# Side-chain replacements in a minibinder against a DUF4240 domain-containing protein

The target is a DUF4240 domain-containing protein.

Target sequence: MDETEFWEHVDAAREAAAGDPDEQADVLVERLTRLDPEAVTYFARHFEVRYRRAFQWDLWAAAWILLDGVSDDAFDAFRCWLIGQGRHVFEGAAHDADALAELLEDFDEELDGEAEDLGFAADEAYEQLTGGELPELGLPERSSDPAGAPLDLEDDTALAERLPRLWDRFRG

Starting minibinder: NFFEEFITFLTRRKRKVFRVYMKAKQKEEKSEEDEEFIAFLEELLEFLRELIAEILIFYLENFA

Computed backbone of the complex, before any changes:
């Protein structure tokens, strides 16, 4: 499974869900259970690489603005949600978190911004296919610290200065 | 229909249990209570898998 195929599965689940996060998880798991187990492990690896890329102070600040404060667990779920939005949104936001102000067509605080079930879709599918646990992905240990310049997420002035377009759209 | 909605409901509930299970398994330091909880979740997941399968078989034999 290459990156193009990875995003095709992510996109198909997003499009079928039409904004319903439970339906998105249903469709993604169903699609993965139709692959052989090796392909599921490659999907998991693609997901994990992007999940780690999204571990950034700027994206945490973006989640804080969009969801009016986030715990560490909520930020984990936000990164899964961001991958679930597809390649264009994910790559744009990972490059420039403030661009979410333009990349997101809409944002519903009740439905959007947290989709942790997507982060376990490969594990779920692999267990259904094999009866066993998804094997180790062969990746280095996760970084304990987010990339980029730290900021006080509770400081509204710092948030507005760091991510002015996103702040103006969702908090201003 | 009712069977499809019920299967969907159970599948989504099982997914929530699966998430809790995966997070519990990923803890680096596990107490005896953590290990007991993981064992319970494994039994619960197996029960839910069997239940969903039985309901699906019943539906297919009687309404397909």
């Amino acid at each position: 499974m290459d990156e193009t195929e990875f995003w095709e599965h992510v996109d198909a689940a997003r499009e079928a869900a039409a904004g319903d996060p439970d339906e998105q998880a249903d469709v993604l798991v169903e699609r993965l259970t139709r692959l052989d187990p090796e392909a599921v492990t490659y999907f998991a690896r693609h997901f994990e690489v992007r999940y780690r890329r999204a571990f950034q102070w700027d994206l945490w600040a973006a989640a804080w603005i969009l969801l009016d404060g986030v715990s560490d667990d909520a930020f984990d779920a936000f990164r899964c949600w961001l991958i679930g939005q597809g390649r264009h949104v994910f790559e744009g936001a990972a490059h420039d978190a403030d661009a979410l102000a333009e990349l997101l067509e809409d944002f519903d605080e009740e439905l959007d911004g947290e989709a942790e079930d997507l982060g376990f879709a490969a594990d779920e599918a692999y267990e259904q296919l094999t009866g066993g646990e998804l094997p180790e992905l062969g990746l280095p240990e996760r970084s304990s610290d987010p990339a980029g310049a730290p900021l006080d997420l509770e400081d509204d002035t710092a948030l507005a200065e760091r991510l002015p377009r996103l702040w103006d759209r969702f908090r201003g | 229909n009712f069977f499809e909605e019920f299967i969907t409901f159970l599948t989504r509930r099982k997914r929530k249990v699966f998430r809790v299970y995966m997070k519990a398994k990923q803890k680096e330091e596990k107490s005896e209570e953590d290990e007991e909880f993981i064992a319970f979740l494994e039994e619960l997941l197996e029960f839910l898998r069997e239940l969903i399968a039985e309901i699906l078989i019943f539906y297919l034999e009687n309404f397909a």

All structures here were computed, and every change in binding reflects how a structure prediction model rated that variant's interface, not a measurement.

## Candidate 1

The replacement was M to L at position 22, in the binder's first helix, and predicted binding was much weaker. M22 had rested against the target's F120 and D123, whereas the leucine variant could not be placed reliably. Leucine is also hydrophobic, but shorter and branched, so this spot may need methionine's reach and flexibility. The starting design remained the running best.

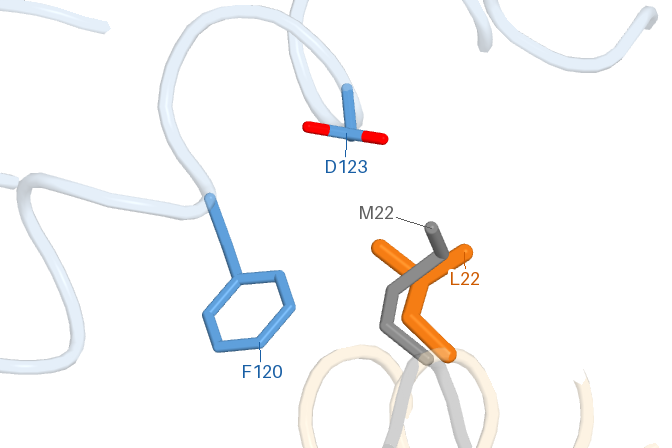
M to L at binder position 22 beside target F120 and D123, with the old side chain gray, the new one orange and target residues blue. In every panel, a dashed line is a polar contact in that particular model; the description keeps to bonds found in a majority of the models.

## Candidate 2

Combining R to N at position 12 with K to H at position 23 gave a large predicted loss. On the same binder helix, R12 had formed salt bridges with target E23 and D26, and K23 with target E116. The variant had no dependable bound structure. Removing positive charge opposite acidic residues is a plausible cause, though the individual effects could not be separated.

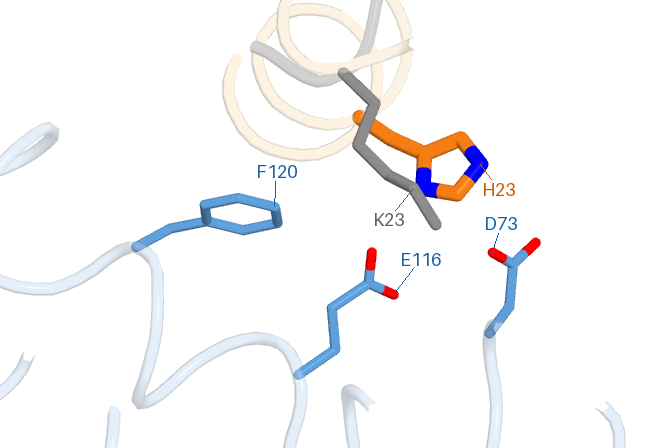
K to H at binder position 23, with target D73, E116 and F120.

## Candidate 3

With K to R at position 14, predicted binding was stronger. The binder's K14, also on the first helix, had made no consistent contact. R14 formed a salt bridge with target E127, and binder F18 came to lie against E127 too. Since the charge was unchanged, arginine's longer reach and broad guanidinium group probably made the difference. This became the running best, and R14 was carried forward.

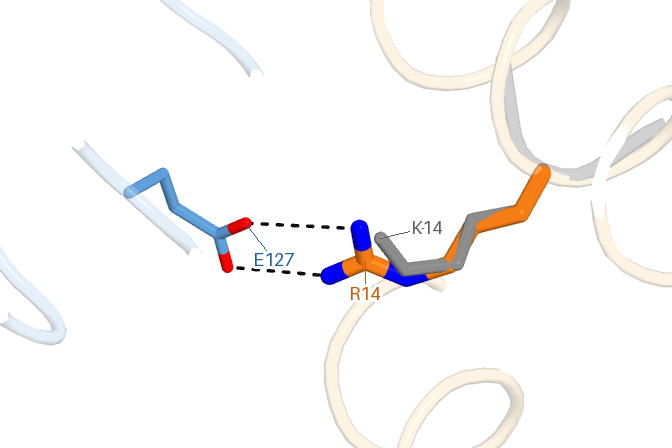
K to R at binder position 14, with target E127.

## Candidate 4

M to L at position 22, now alongside R14, scored far below the running best. Leucine still touched target F120 and D123, and binder Y21 gained a hydrogen bond to target E133. However, binder R12 stopped nestling against target D26, while binder K23 lost its close fit with target E116 and a salt bridge to target D73 present in the running best. Leucine may have subtly altered how the helix sat.

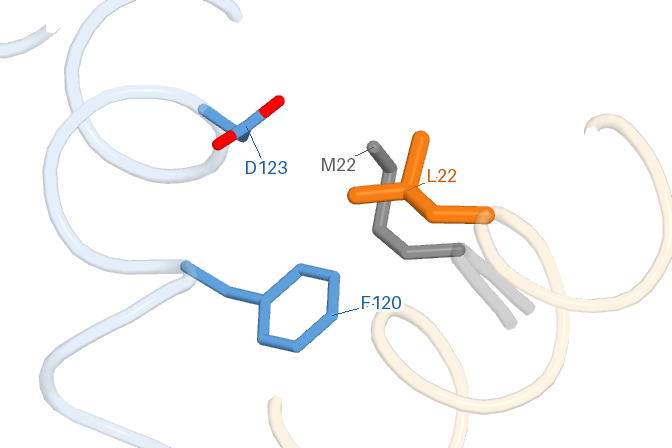
M to L at binder position 22, with target F120 and D123.

## Candidate 5

The predicted effect of T to H at position 8 was negative. Early in the binder's first helix, T8 had only grazed target D26. Histidine made a hydrogen bond to target E23, and binder R15 added contact with target D26 and V29. These extra contacts do not explain the loss, and threonine stayed.

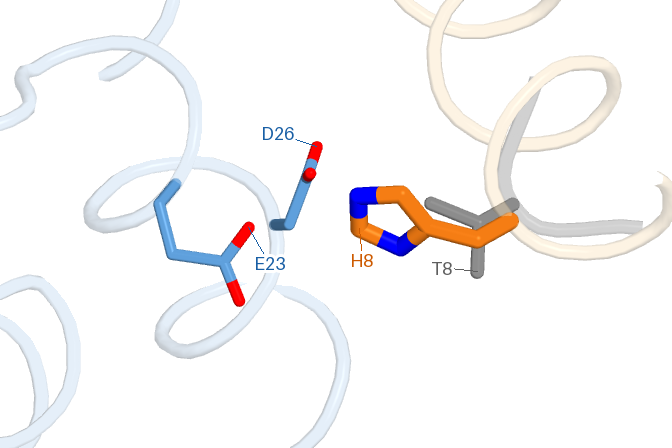
T to H at binder position 8, with target E23 and D26.

## Candidate 6

Pairing T to I at position 8 with R to L at position 12 made predicted binding much weaker. Neither new side chain held a contact, and the binder shifted: its R19 left target E116 and bridged to D26 and E124. Leucine cannot replace R12's salt bridges to target E23 and D26, which may explain the movement, but isoleucine could have contributed as well.

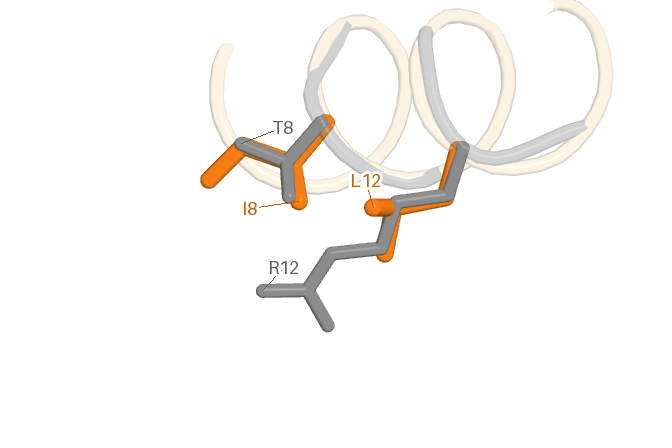
R to L at binder position 12 and T to I at position 8, with the old binder laid onto the new pose and no target residue near enough to draw.

## Candidate 7

F to A at position 18 brought a large predicted loss. In the running best, this ring in the middle of the binder helix lay across target D123, E124 and E127. With alanine, no convincing complex emerged. Even acidic side chains have nonpolar carbons that a ring can cover, and a methyl group presumably left too much of that surface bare.

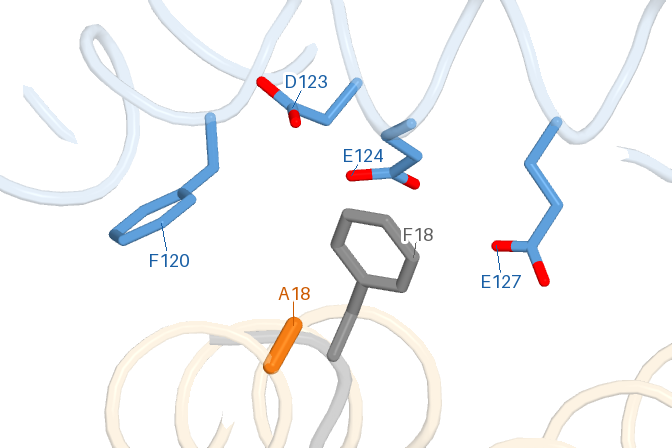
F to A at binder position 18, with target F120, D123, E124 and E127.

## Candidate 8

The variant with R to Y at position 15 scored far below the running best. Binder R15 had bridged to target D26 and E124 while lying against A25 and D117. Tyrosine instead touched target D26, V29 and E30, and the binder's R12 and R19 found new salt bridges to E30 and D26, respectively. That reshuffling apparently could not make up for losing a positive charge between acidic partners.

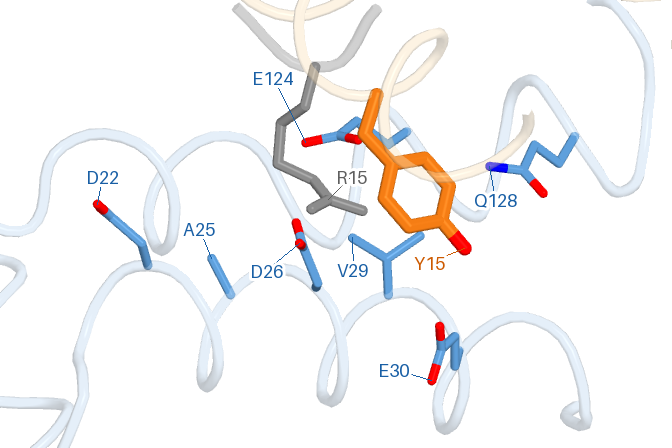
R to Y at binder position 15, with nearby target residues including D26, V29, E30 and E124.

## Candidate 9

For F to I at position 18, the predicted effect was strongly negative. The binder's ring contacts with target D123, E124 and E127 gave way to an uncertain placement. Isoleucine retains hydrophobic character, so the result suggests that phenylalanine's size or flat shape matters too.

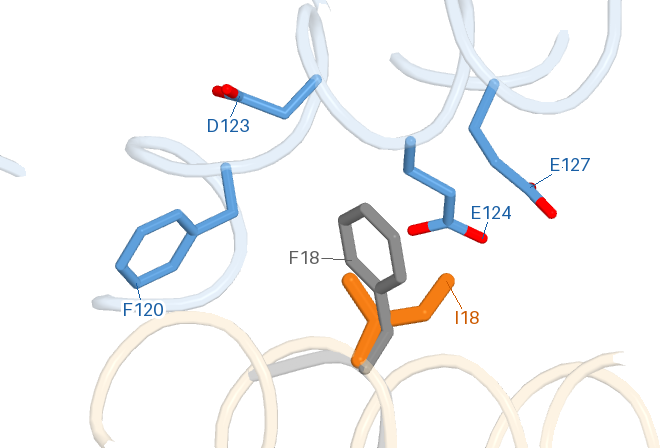
F to I at binder position 18, laid onto the earlier design's pose, with target F120, D123, E124 and E127.

## Candidate 10

Predicted binding was much weaker after R to M at position 15. Methionine touched target D26, V29 and E124 but could not form arginine's salt bridges. The binder moved, and its R12 and R19 again paired with target E30 and D26. With both an aromatic and a flexible neutral side chain faring poorly, charge looked important here.

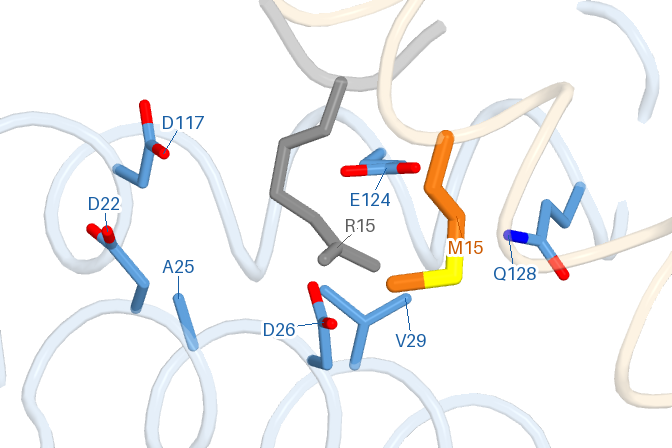
R to M at binder position 15, with nearby target residues including D26, V29, D117 and E124.

## Candidate 11

M to Q at position 22 produced a large predicted loss. Binder M22's contacts with target F120 and D123 were replaced by no trustworthy arrangement. Glutamine is similar in length, but its polar amide is probably a poorer neighbor for the F120 ring than methionine's thioether.

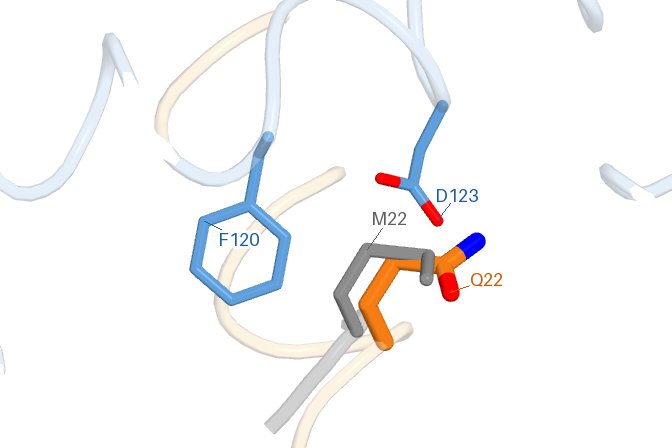
M to Q at binder position 22, with target F120 and D123.

## Candidate 12

Together, M to N at position 22 and K to N at position 23 scored far below the running best. Both original binder residues had touched target F120, and K23 had also bridged to D73 and E116. The variant could not be docked with confidence. Short, neutral asparagines likely sacrificed both nonpolar contact and charge pairing, in unknown proportions.

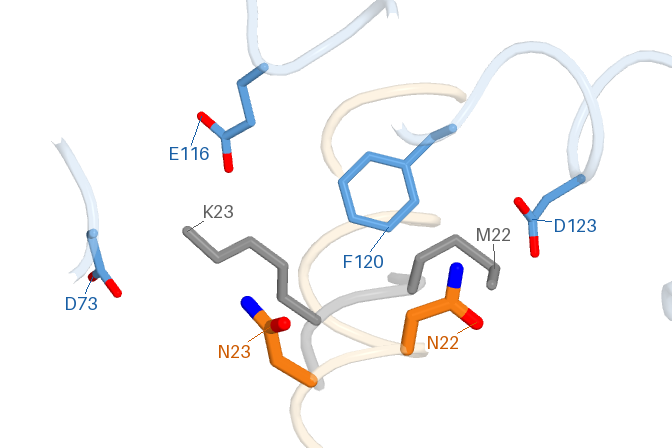
M to N at binder position 22 and K to N at position 23, with target D73, E116, F120 and D123.

## Candidate 13

F to Q at position 18 left predicted binding much weaker. No reliable complex was obtained without the binder's ring over target D123, E124 and E127. An amide can donate hydrogen bonds to carboxylates, but that seemed no substitute for a broad aromatic face.

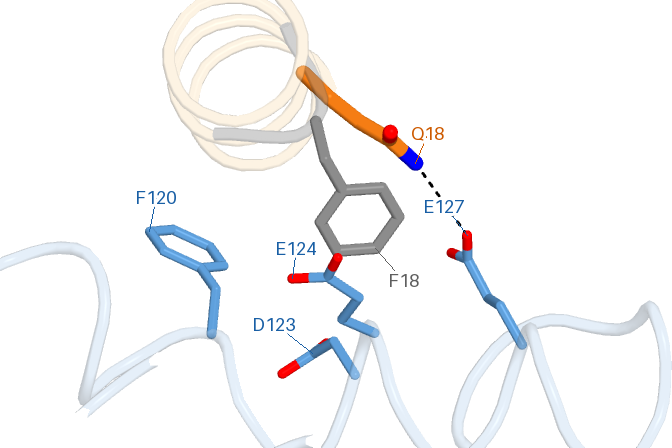
F to Q at binder position 18, with target F120, D123, E124 and E127.

## Candidate 14

The predicted effect of R to H at position 19 was strongly negative. Binder R19 had lain against target E116 and F120 and formed a salt bridge with D117. Histidine kept touching F120 but only hydrogen-bonded to D117 and lost E116. Binder K23 also lost its bridge to target D73 and its snug contact with E116. Histidine's ring may fit poorly here, though the contacts do not single out a cause.

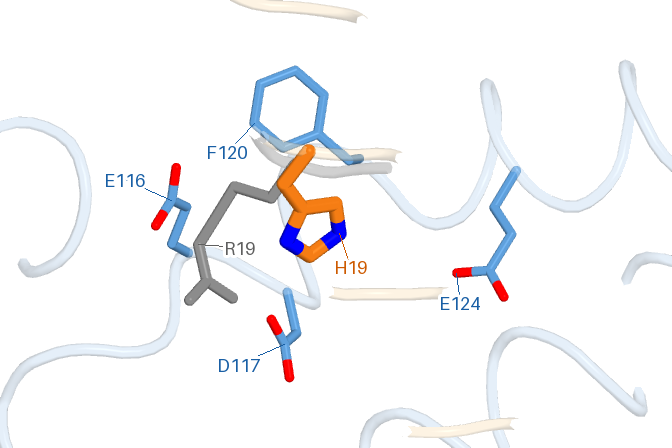
R to H at binder position 19, with target E116, D117, F120 and E124.

## Candidate 15

K to Y at position 23 gave a predicted loss. Tyrosine preserved the binder's contact with target F120 and hydrogen-bonded to E116, but lysine's salt bridges to D73 and E116 were gone. It seemed to cover the nonpolar part of lysine's job while only partly replacing the electrostatic part.

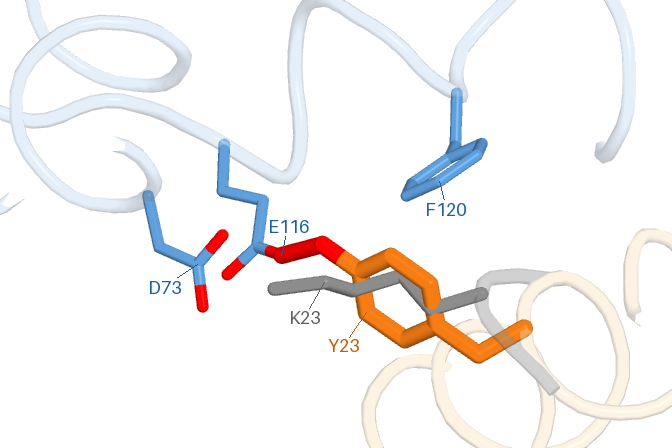
K to Y at binder position 23, with target D73, E116 and F120.

## Candidate 16

With K to Q at position 23, predicted binding was much weaker, and the binder's position became uncertain. Glutamine lacks lysine's charge for target D73 and E116 and offers less surface to F120 than tyrosine. That could explain why this loss was larger.

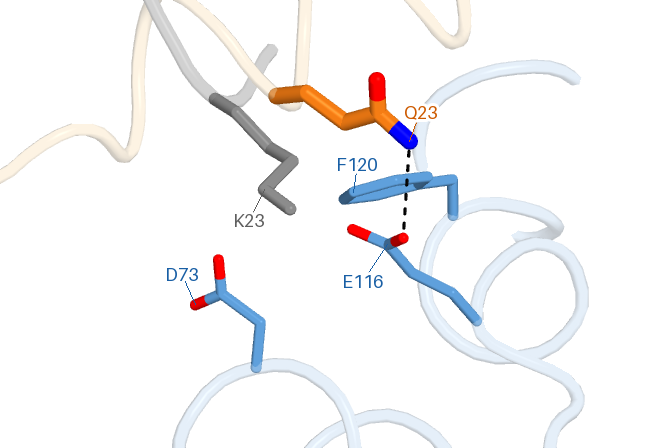
K to Q at binder position 23, with target D73, E116 and F120.

## Candidate 17

R to N at position 14 plus F to D at position 18 scored far below the running best. Both original binder residues had engaged target E127, and the variant had no credible placement. Aspartate would probably be repelled by target D123, E124 and E127, but its effect could not be separated from losing R14's salt bridge.

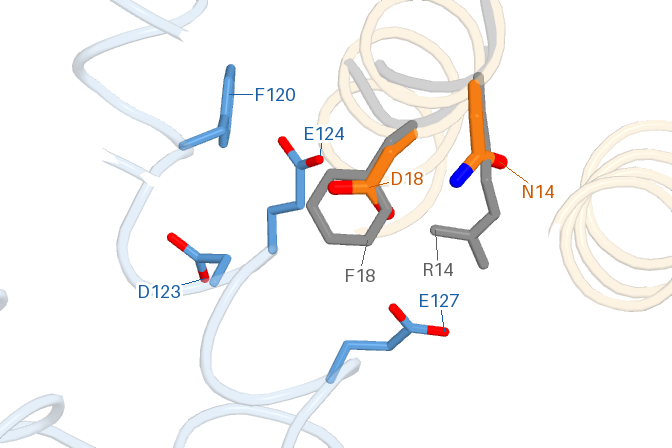
R to N at binder position 14 and F to D at position 18, laid onto the earlier design's pose, with target F120, D123, E124 and E127.

## Candidate 18

On its own, R to N at position 14 caused a large predicted loss. Asparagine cannot reproduce binder R14's salt bridge to target E127, and no dependable complex emerged. The original lysine had supported a bound structure without that bridge, so positive charge here may help even without direct contact.

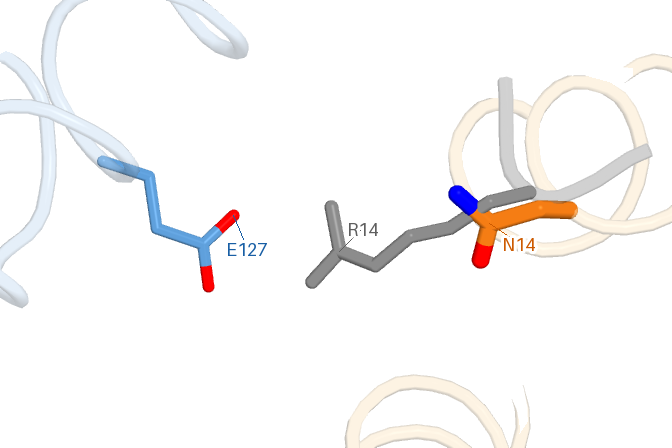
R to N at binder position 14, with target E127.

## Candidate 19

R to V at position 19 together with Q to R at position 26 gave a predicted gain. Valine kept the binder's contacts with target E116 and F120 but gave up the D117 salt bridge. Farther along the helix, Q26 had merely brushed target F120, whereas R26 bridged to D123. Binder M22 also reached target E133, while binder K23 lost its D73 bridge and its close fit with E116.

The new bridge may have compensated, or compact valine may suit this spot better than histidine did, but neither replacement was tried alone. Both were kept in the new running best.

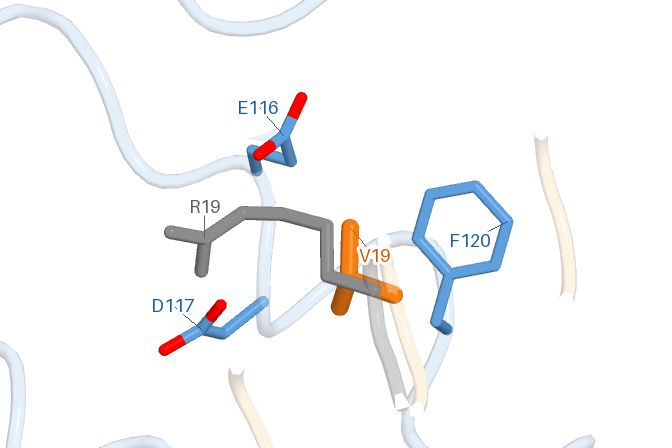
R to V at binder position 19, with target E116, D117 and F120.

## The final design and what this target wants

The best design overall carried K to R at position 14, R to V at position 19 and Q to R at position 26. Its predicted binding was much stronger than the starting design's, with a confidently modelled interface.

Final minibinder: NFFEEFITFLTRRRRKVFVVYMKAKRKEEKSEEDEEFIAFLEELLEFLRELIAEILIFYLENFA

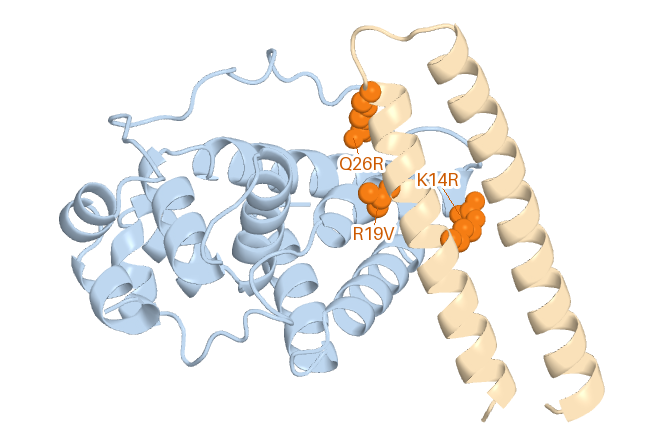
The final complex, with the target pale blue, the binder pale orange and side chains that differ from the start as orange spheres.

The predictions favor a positively charged helix laid along the target's acidic surface. Single replacements support long, basic binder side chains at R14 (facing target E127), R15 (D26 and E124) and K23 (E116). Further salt bridges ran from binder R12 to target E23 and D26, K16 to D117, K25 to E133 and R26 to D123, although none was tested in isolation.

Among those charges, the predictions favor specific nonpolar shapes: binder F18 across target D123, E124 and E127, and M22 against F120, D123 and E133. Position 19 accommodated valine beside target E116 and F120, at least when R26 was present.

They argue against neutralizing binder positions 14, 15 or 23, shrinking F18, exchanging M22 for leucine or a polar amide, and placing histidine at 8 or 19. An added hydrogen bond or a similarly hydrophobic side chain was not enough to ensure a predicted gain.